# Fitting a nanobody to a bacterial plasmid stabilization protein

Our starting design was a nanobody of 124 residues, and the model could not say with any confidence how it sat on its target, a bacterial plasmid stabilization protein. Every structure and binding effect you will meet here was computed, not observed.

Here is the target: MNYAFHPEALQEYLDGVSWYAHISPRVAEAFILDAEGAIERILTHPRAWPVLEDDVRRCLLKRFPFAIYYCIEDAAITLYAVMHTSRRPGYWRSRTE

And here is the starting nanobody: QVQLVESVGGLVQPGDSLRLSCAASGPSFLVNGMAWFRQVPGKEREFVSHINYEKIADYADSVEGRFTISRDSAKRTVYLQMNTLAPEDTAAYYCAAGRDVFKPVTRPEDVDSWGQGTLVTVSS

Backbone model:
């Protein structure tokens, strides 16, 4: 199954990578692996997580305090947010329109 | 492993421009350093240019000011714009991806994946 980042979600991911890289390259590598693992779980079992609203689903990272928000559209997956779990949910809602 | 496919090169005249592209597939293109190398037969592969995930670029002295590397993360593509081409630029050009996100890809040993190469010939 194919996937793509919404442009703002891609920026959130790369900002996260840069943030952890300023702490330590090793921490950033762990974050990358955790995020890639989450994406792989979504691609393997796209309907395993319940729909929260507007067909949006959420997959949590295992080690880092982030969640990936996504939709399934026309047999493809769009990642709408890579969100730190301390943020208010829903700021990404306009991205799904 | 990242799979890399370069665009078709070409035969051009001195002073011409040519743009190469390299399409990447696989799981990690978004964060890996990307580079171009070139090789003249009988010589080792030579560093041309590198770009990191933040789009910060480095160039070999021989091409700086004439070549520009860029990347489009959404299209998973890296580009090399080659201006003011000269006969000494004749070579097989290789797209390359690094394994280490935070180290520049400036030597062949830094490369995790290579493209198949594309020939650029500048007539003399």
């Amino acid at each position: 199954m194919n996937y793509a980042f919404h442009p703002e979600a891609l920026q959130e991911y790369l900002d996260g990578v840069s943030w952890y890289a300023h702490i330590s390259p090793r921490v950033a590598e762990a974050f990358i692996l955790d995020a890639e693992g989450a994406i792989e779980r979504i691609l393997t079992h796209p309907r395993a997580w319940p729909v929260l609203e507007d067909d949006v689903r959420r997959c949590l990272l295992k080690r880092f305090p982030f969640a990936i928000y996504y939709c399934i559209e026309d047999a493809a997956i769009t990642l709408y947010a890579v969100m730190h779990t301390s943020r208010r949910p829903g700021y990404w809602r306009s991205r799904t329109e | 492993q990242v799979q890399l496919v370069e665009s078709v090169g070409g035969l051009v005249q001195p002073g011409d421009s040519l743009r190469l592209s390299c399409a990447a597939s696989g799981p990690s293109f978004l964060v890996n350093g990307m580079a171009w190398f070139r090789q003249v037969p009988g010589k080792e592969r030579e560093f041309v240019s590198h770009i990191n995930y933040e789009k910060i670029a480095d160039y070999a002295d021989s091409v700086e000011g004439r070549f520009t590397i860029s990347r489009d993360s959404a299209k998973r593509t890296v580009y090399l714009q080659m201006n003011t081409l000269a006969p000494e630029d004749t070579a097989a050009y290789y797209c390359a991806a690094g394994r280490d996100v935070f180290k520049p890809v400036t030597r062949p040993e830094d490369v995790d994946s290579w493209g198949q190469g594309t020939l650029v010939t500048v007539s003399s």

Residues are numbered sequentially along each chain, not by an antibody scheme. Each mutant was built on the best design so far, which I'll call the reference, and compared with it.

## E54Q

By the model's reckoning, the E54Q mutant bound about as well as the reference. The change removed a negative charge from the binder's CDR2, but the placement remained uncertain, so we kept the starting design.

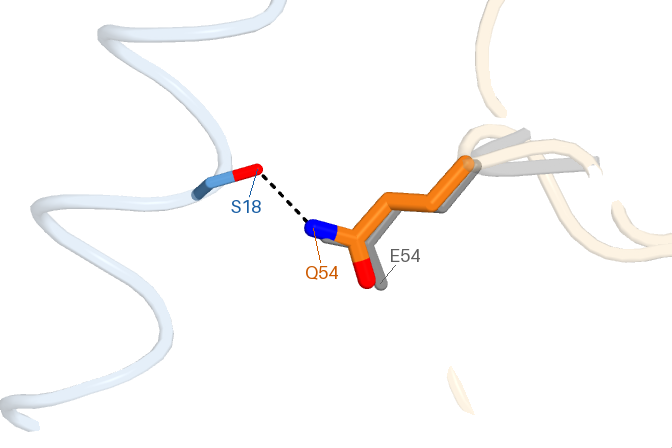
The binder's E54Q change near target S18, with the old side chain gray, the new one orange and target residues blue. In every panel, a dashed line is a polar contact in that particular model; the description keeps to bonds found in a majority of the models.

## F102G

Consider F102G, in CDR3. It lowered predicted affinity and was dropped. Glycine removes the aromatic ring and loosens the backbone, but with neither design reliably placed, we had no contacts to explain the loss.

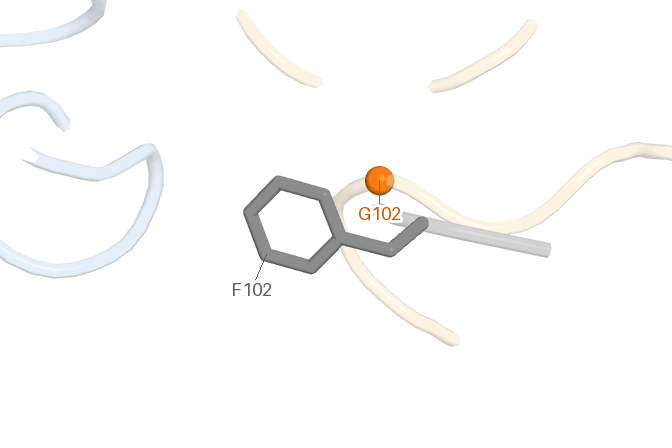
F102G, with the old binder laid onto the new pose and no target residue close enough to draw.

## S28R and Y53F

Applied together, S28R and Y53F favored predicted binding, and this mutant became the reference. Now we had a credible pose. In CDR1, R28 formed salt bridges with the target's E29 and E36 and lay against its I32. In CDR2, F53 rested on target V17 and S18.

Arginine suits an acidic patch, and a ring without a hydroxyl suits a greasy one, though we cannot divide the credit between them.

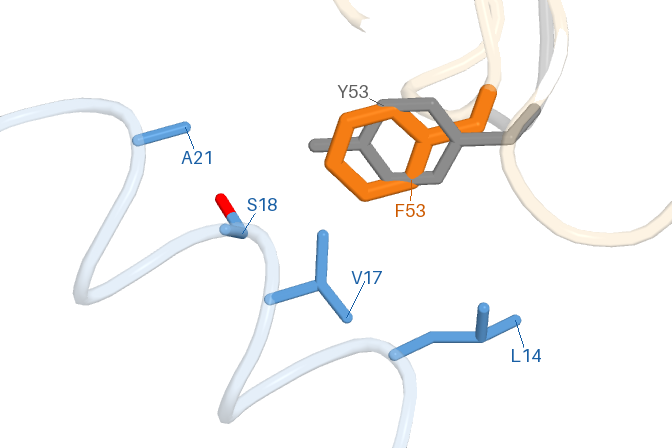
Y53F beside target L14, V17, S18 and A21.

## L30P

The model rated L30P a stronger binder than the reference, and we carried it forward. In CDR1, leucine had touched target F5, L10 and Y13, whereas proline touched only L10. Meanwhile, the binder's F102 gained contact with target I32. Why would a smaller footprint help? Proline restricts the backbone, so it may have held the loop in a useful shape.

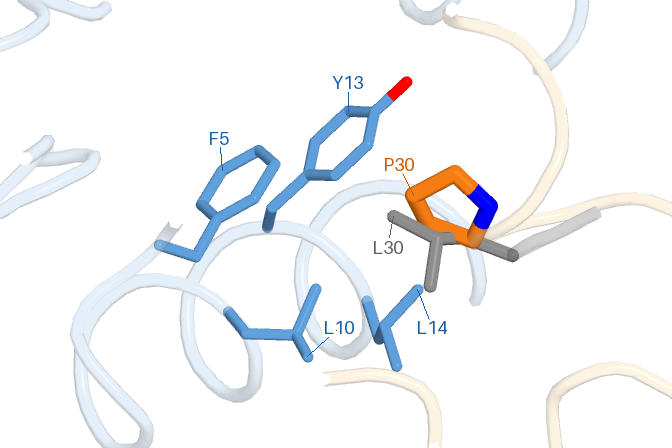
L30P beside target F5, L10, Y13 and L14.

## R28N and P30G

Now take R28N with P30G. Predicted affinity fell sharply, the pose became uncertain, and the reference stood. Asparagine lacks the charge that had paired R28 with target E29 and E36, and flexible glycine lacks the ring that had met target L10. Either loss could have mattered.

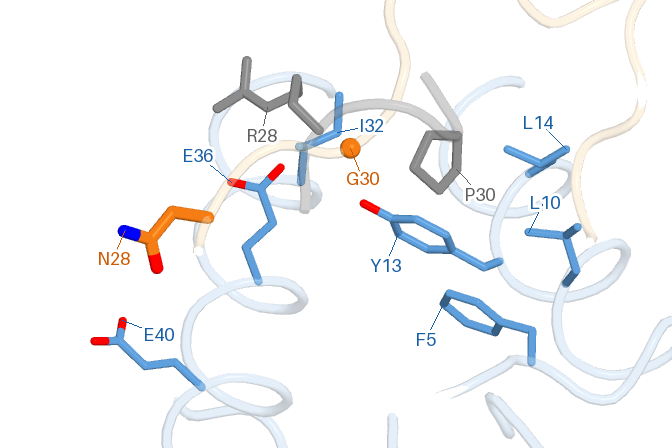
R28N and P30G laid onto the earlier pose, near target L10, Y13, I32 and E36.

## P27I

P27I strongly favored predicted binding and gave us a new reference. This CDR1 proline had only grazed target Y3 and E36. Isoleucine settled against E36, I39 and E40, along a target helix. It probably buried nonpolar surface there, both on I39 and on the carbon stems of the glutamates.

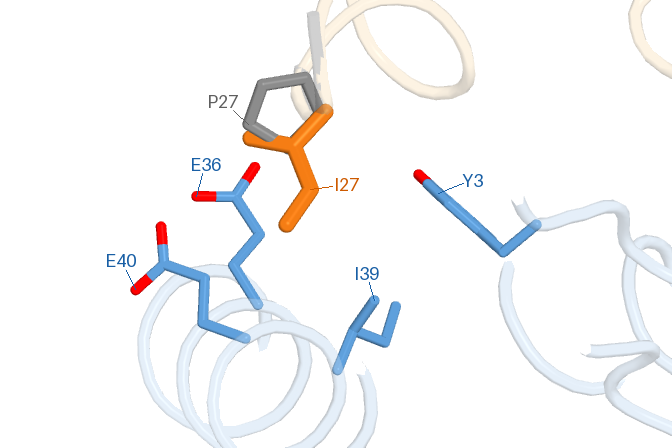
P27I beside target Y3, E36, I39 and E40.

## I56S and F102V

By the model's reckoning, the mutant with I56S and F102V was a far weaker binder, so we set it aside. Position 56, in CDR2, had no lasting target contact with either side chain. F102, however, had spread across target V17, A21, P25, A28 and I32, and valine kept only P25. The binder's I27 picked up target Y3. The missing ring was the likelier cause, although the pair could not prove it.

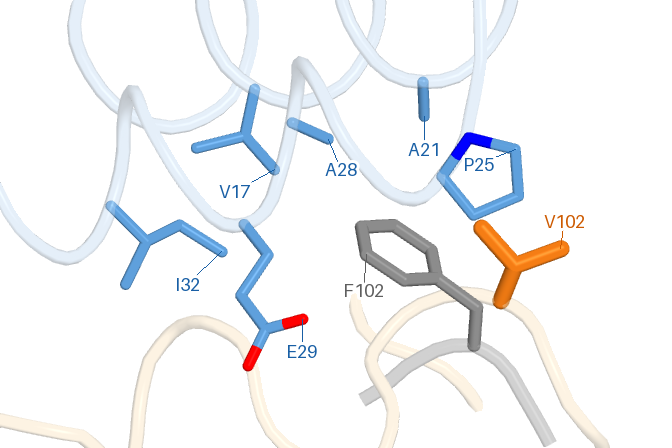
F102V beside target V17, A21, P25, A28 and I32.

## F102Y

Consider F102Y. It greatly lowered predicted affinity and was not kept. Tyrosine adds just a hydroxyl, yet the model could no longer place the binder reliably. The target patch under F102, including V17, A21 and A28, was nonpolar, and perhaps offered that hydroxyl neither room nor a partner.

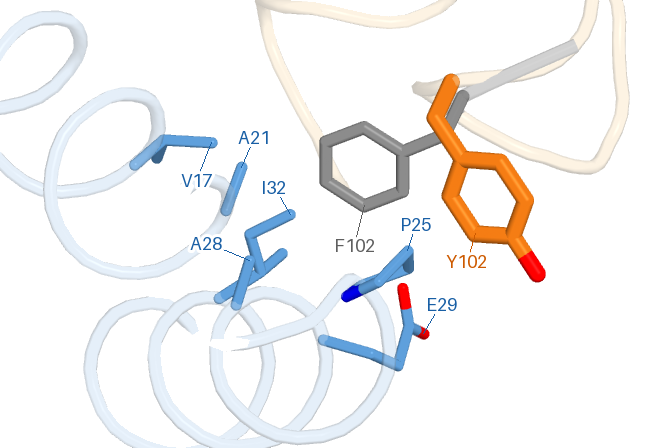
F102Y laid onto the earlier pose, near target V17, A21, P25, A28 and I32.

## N32L and E54Q

Together, N32L and E54Q favored predicted binding, and both entered the reference. The binder's position 32, in CDR1, made no persistent target contact before or after, and Q54 hydrogen-bonded to target S18 just as E54 had.

The differences lay elsewhere. The binder's framework residue R76 now leaned on target Y3 and hydrogen-bonded to its backbone, while F102 lost target I32. The binder may have shifted a little. E54Q alone had been neutral, but in a design without a settled pose, so we cannot simply credit N32L.

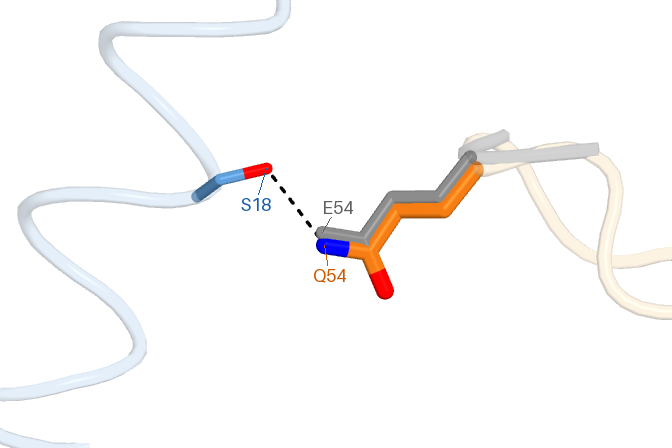
E54Q beside target S18.

## F102V and K103G

The model judged F102V with K103G a much weaker binder, and the reference held. Valine still met target A21 and P25 but no longer reached A28, and the binder's R76 let go of target Y3. Position 103 had no regular target contact either way, though glycine may have loosened CDR3 and added to the loss.

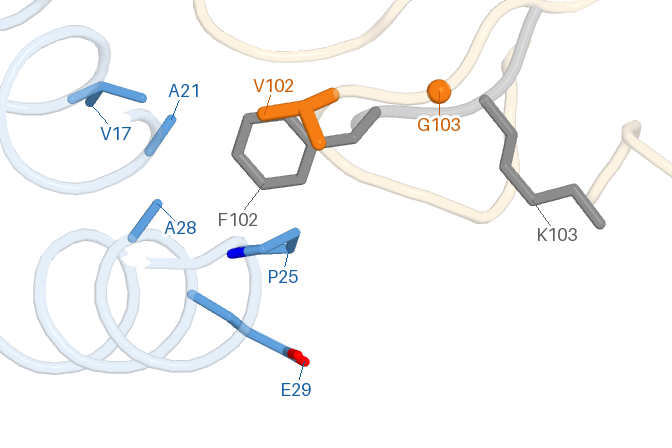
F102V and K103G near target A21, P25 and A28.

## F102I

What about F102I? Predicted affinity went down, and we kept phenylalanine. Isoleucine touched the same target residues, A21, P25 and A28, so the contacts alone did not explain it. My inference is that a flat ring covered this patch better than a branched chain.

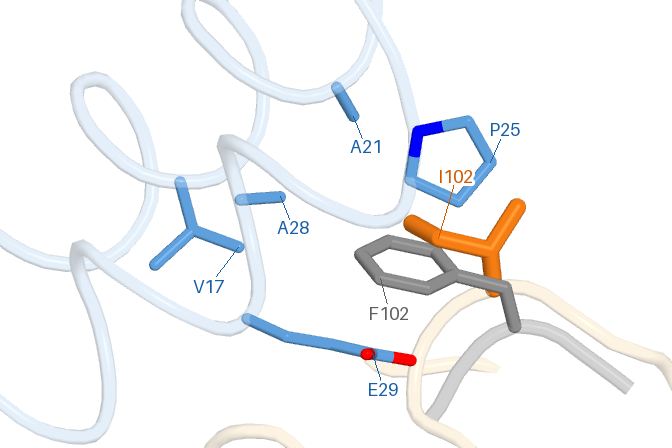
F102I beside target V17, A21, P25, A28 and E29.

## D58N

Applied to the reference, D58N was roughly neutral for predicted binding and was not adopted. Neither side chain at this CDR2 position engaged the target consistently, so its charge apparently mattered little.

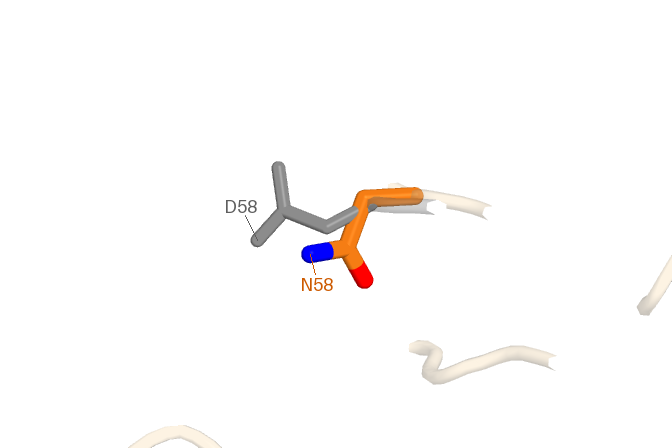
D58N, with no target residue close enough to draw.

## I27V and V101S

By the model's reckoning, I27V with V101S bound far more weakly, and we discarded it. The shorter V27 kept target E36 and I39, but traded E40 for Y3. In CDR3, V101 had rested on target I32, whereas serine only brushed I32 and E29. The binder's F53 also lost target L14. Both changes removed nonpolar bulk, and either could have been responsible.

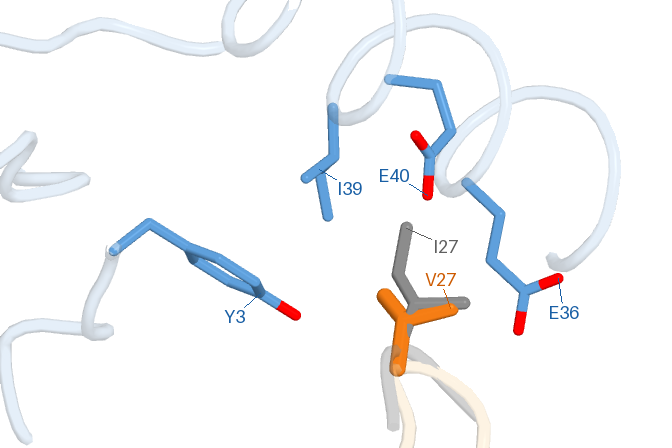
I27V beside target Y3, E36, I39 and E40.

## R28L and P30S

Next came R28L with P30S. Predicted affinity dropped steeply, no trustworthy pose remained, and the reference stayed. Leucine could not reproduce the salt bridge from R28 to target E36, and serine put a small polar group where proline had met target L10. Once again, these positions had changed together, so their effects were entangled.

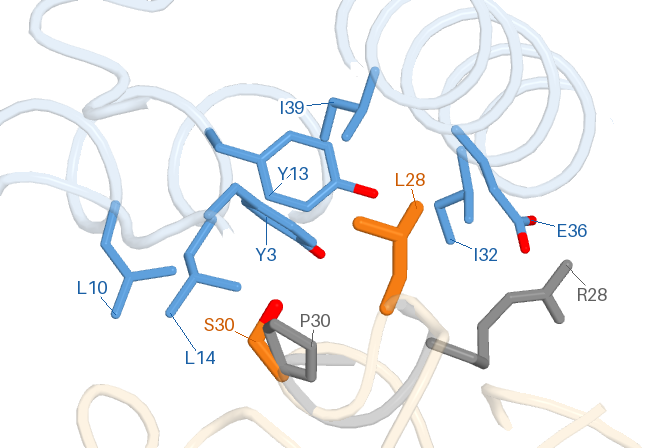
R28L and P30S near target L10, Y13, I32 and E36.

## V31I

V31I strongly disfavored predicted binding and was left behind. Both side chains at this CDR1 position sat against target Y13 and I32, but the binder's R28 lost its own contact with I32. The space may already have been full, so that one extra carbon displaced a neighbor.

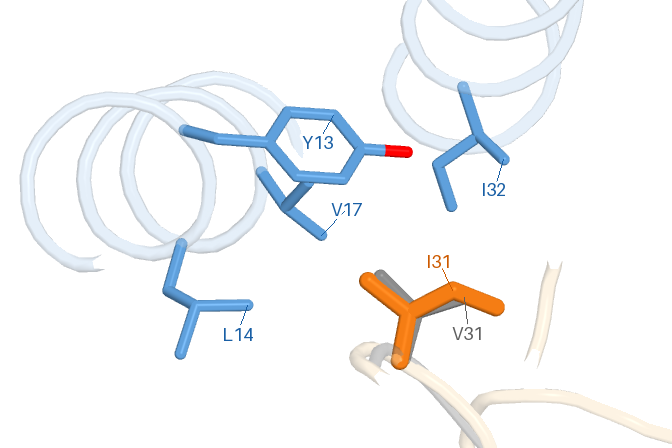
V31I beside target Y13, L14, V17 and I32.

## R28V

The model made R28V a far weaker binder than the reference, so arginine stayed. Valine still touched target E36, but lost the salt bridge and the contact with target I32. A new contact between the binder's I27 and target L43 did not compensate. Here position 28 had changed alone, which suggested that arginine's charge and reach mattered in their own right.

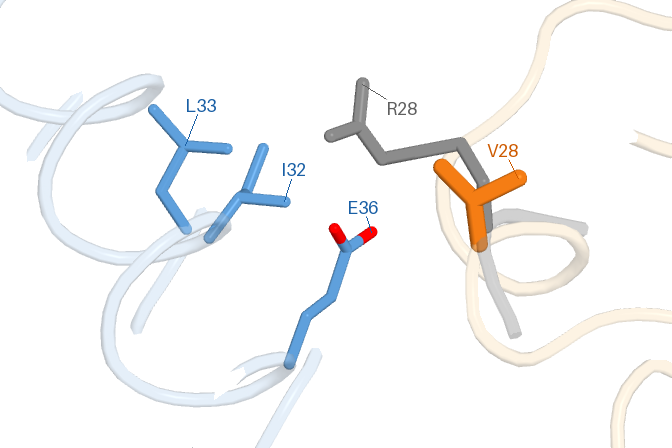
R28V beside target I32, L33 and E36.

## I56S

Consider I56S by itself. Predicted affinity was essentially unchanged, and so was the reference. Neither side chain held on to the target. Looking back, this pointed to F102V as the costly half of the earlier pair, although the reference had changed since then.

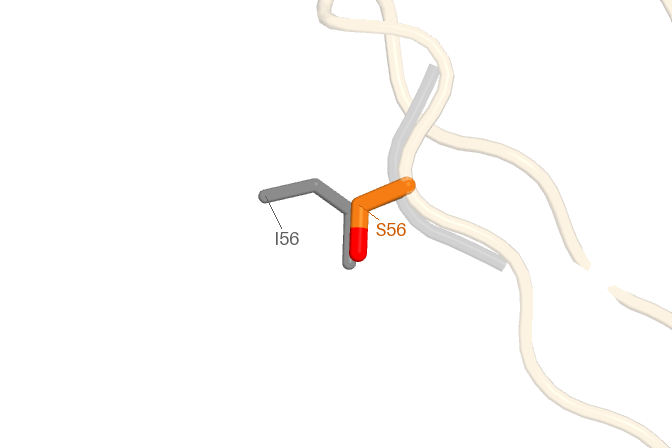
I56S, with no target residue close enough to draw.

## F102Y

Applied to this later reference, F102Y disfavored predicted binding and was not retained. This time the pose survived, and tyrosine met target A21, P25 and A28 as phenylalanine had. But the binder's F53 lost target L14, and its R76 no longer lay against target Y3. Accommodating the hydroxyl may have nudged the whole binder.

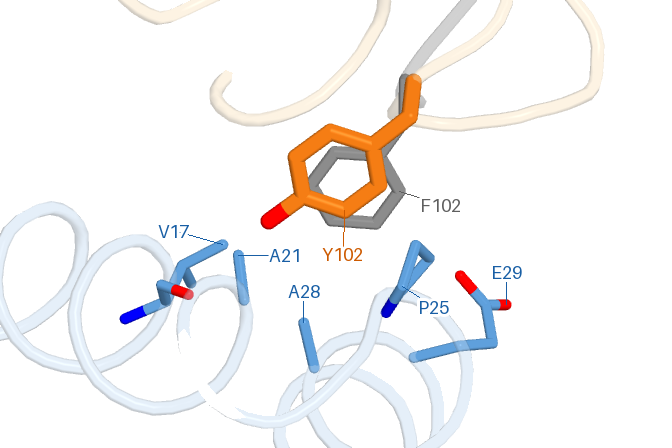
F102Y beside target V17, A21, P25, A28 and E29.

## The design we ended with

The best design carried P27I, S28R, L30P, N32L, Y53F and E54Q. It was predicted to bind far better than the start, with a confidently modelled interface.

Here is its sequence: QVQLVESVGGLVQPGDSLRLSCAASGIRFPVLGMAWFRQVPGKEREFVSHINFQKIADYADSVEGRFTISRDSAKRTVYLQMNTLAPEDTAAYYCAAGRDVFKPVTRPEDVDSWGQGTLVTVSS

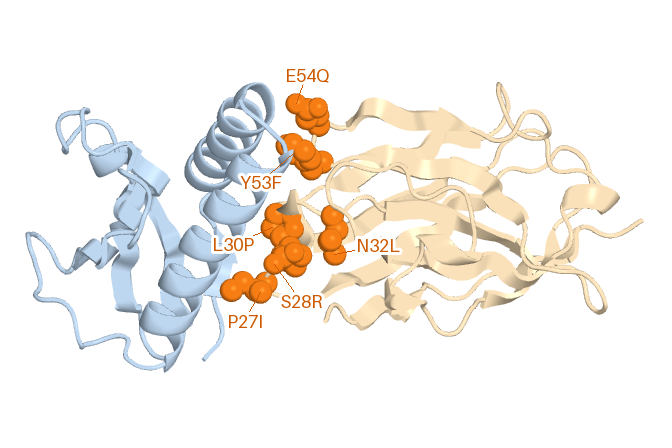
The final complex, target pale blue and binder pale orange, with side chains that differ from the start as orange spheres.

## What this target wants

The predictions favored close nonpolar contact with the target's helices, with a few polar anchors. In the binder's CDR1, that meant isoleucine at 27 against target E36, I39 and E40, and a long, positive arginine at 28 pairing with target E36. It also meant proline at 30 on target L10, and a compact valine at 31 against target Y13 and I32.

In CDR3, the predictions favored phenylalanine at 102 over target A21, P25 and A28, since every replacement tried there fared worse. The support was less direct for nonpolar V101 on target I32, aromatic F53 on target L14 and V17, and the hydrogen bonds from Q54 to target S18 and from R76 to the backbone of target Y3. Binder L32 came with a predicted gain despite making no stable contact, while positions 56 and 58 tolerated the changes tried.

What the predictions argued against was replacing the arginine at 28, enlarging the valine at 31, and removing the ring at 102 or giving it a hydroxyl.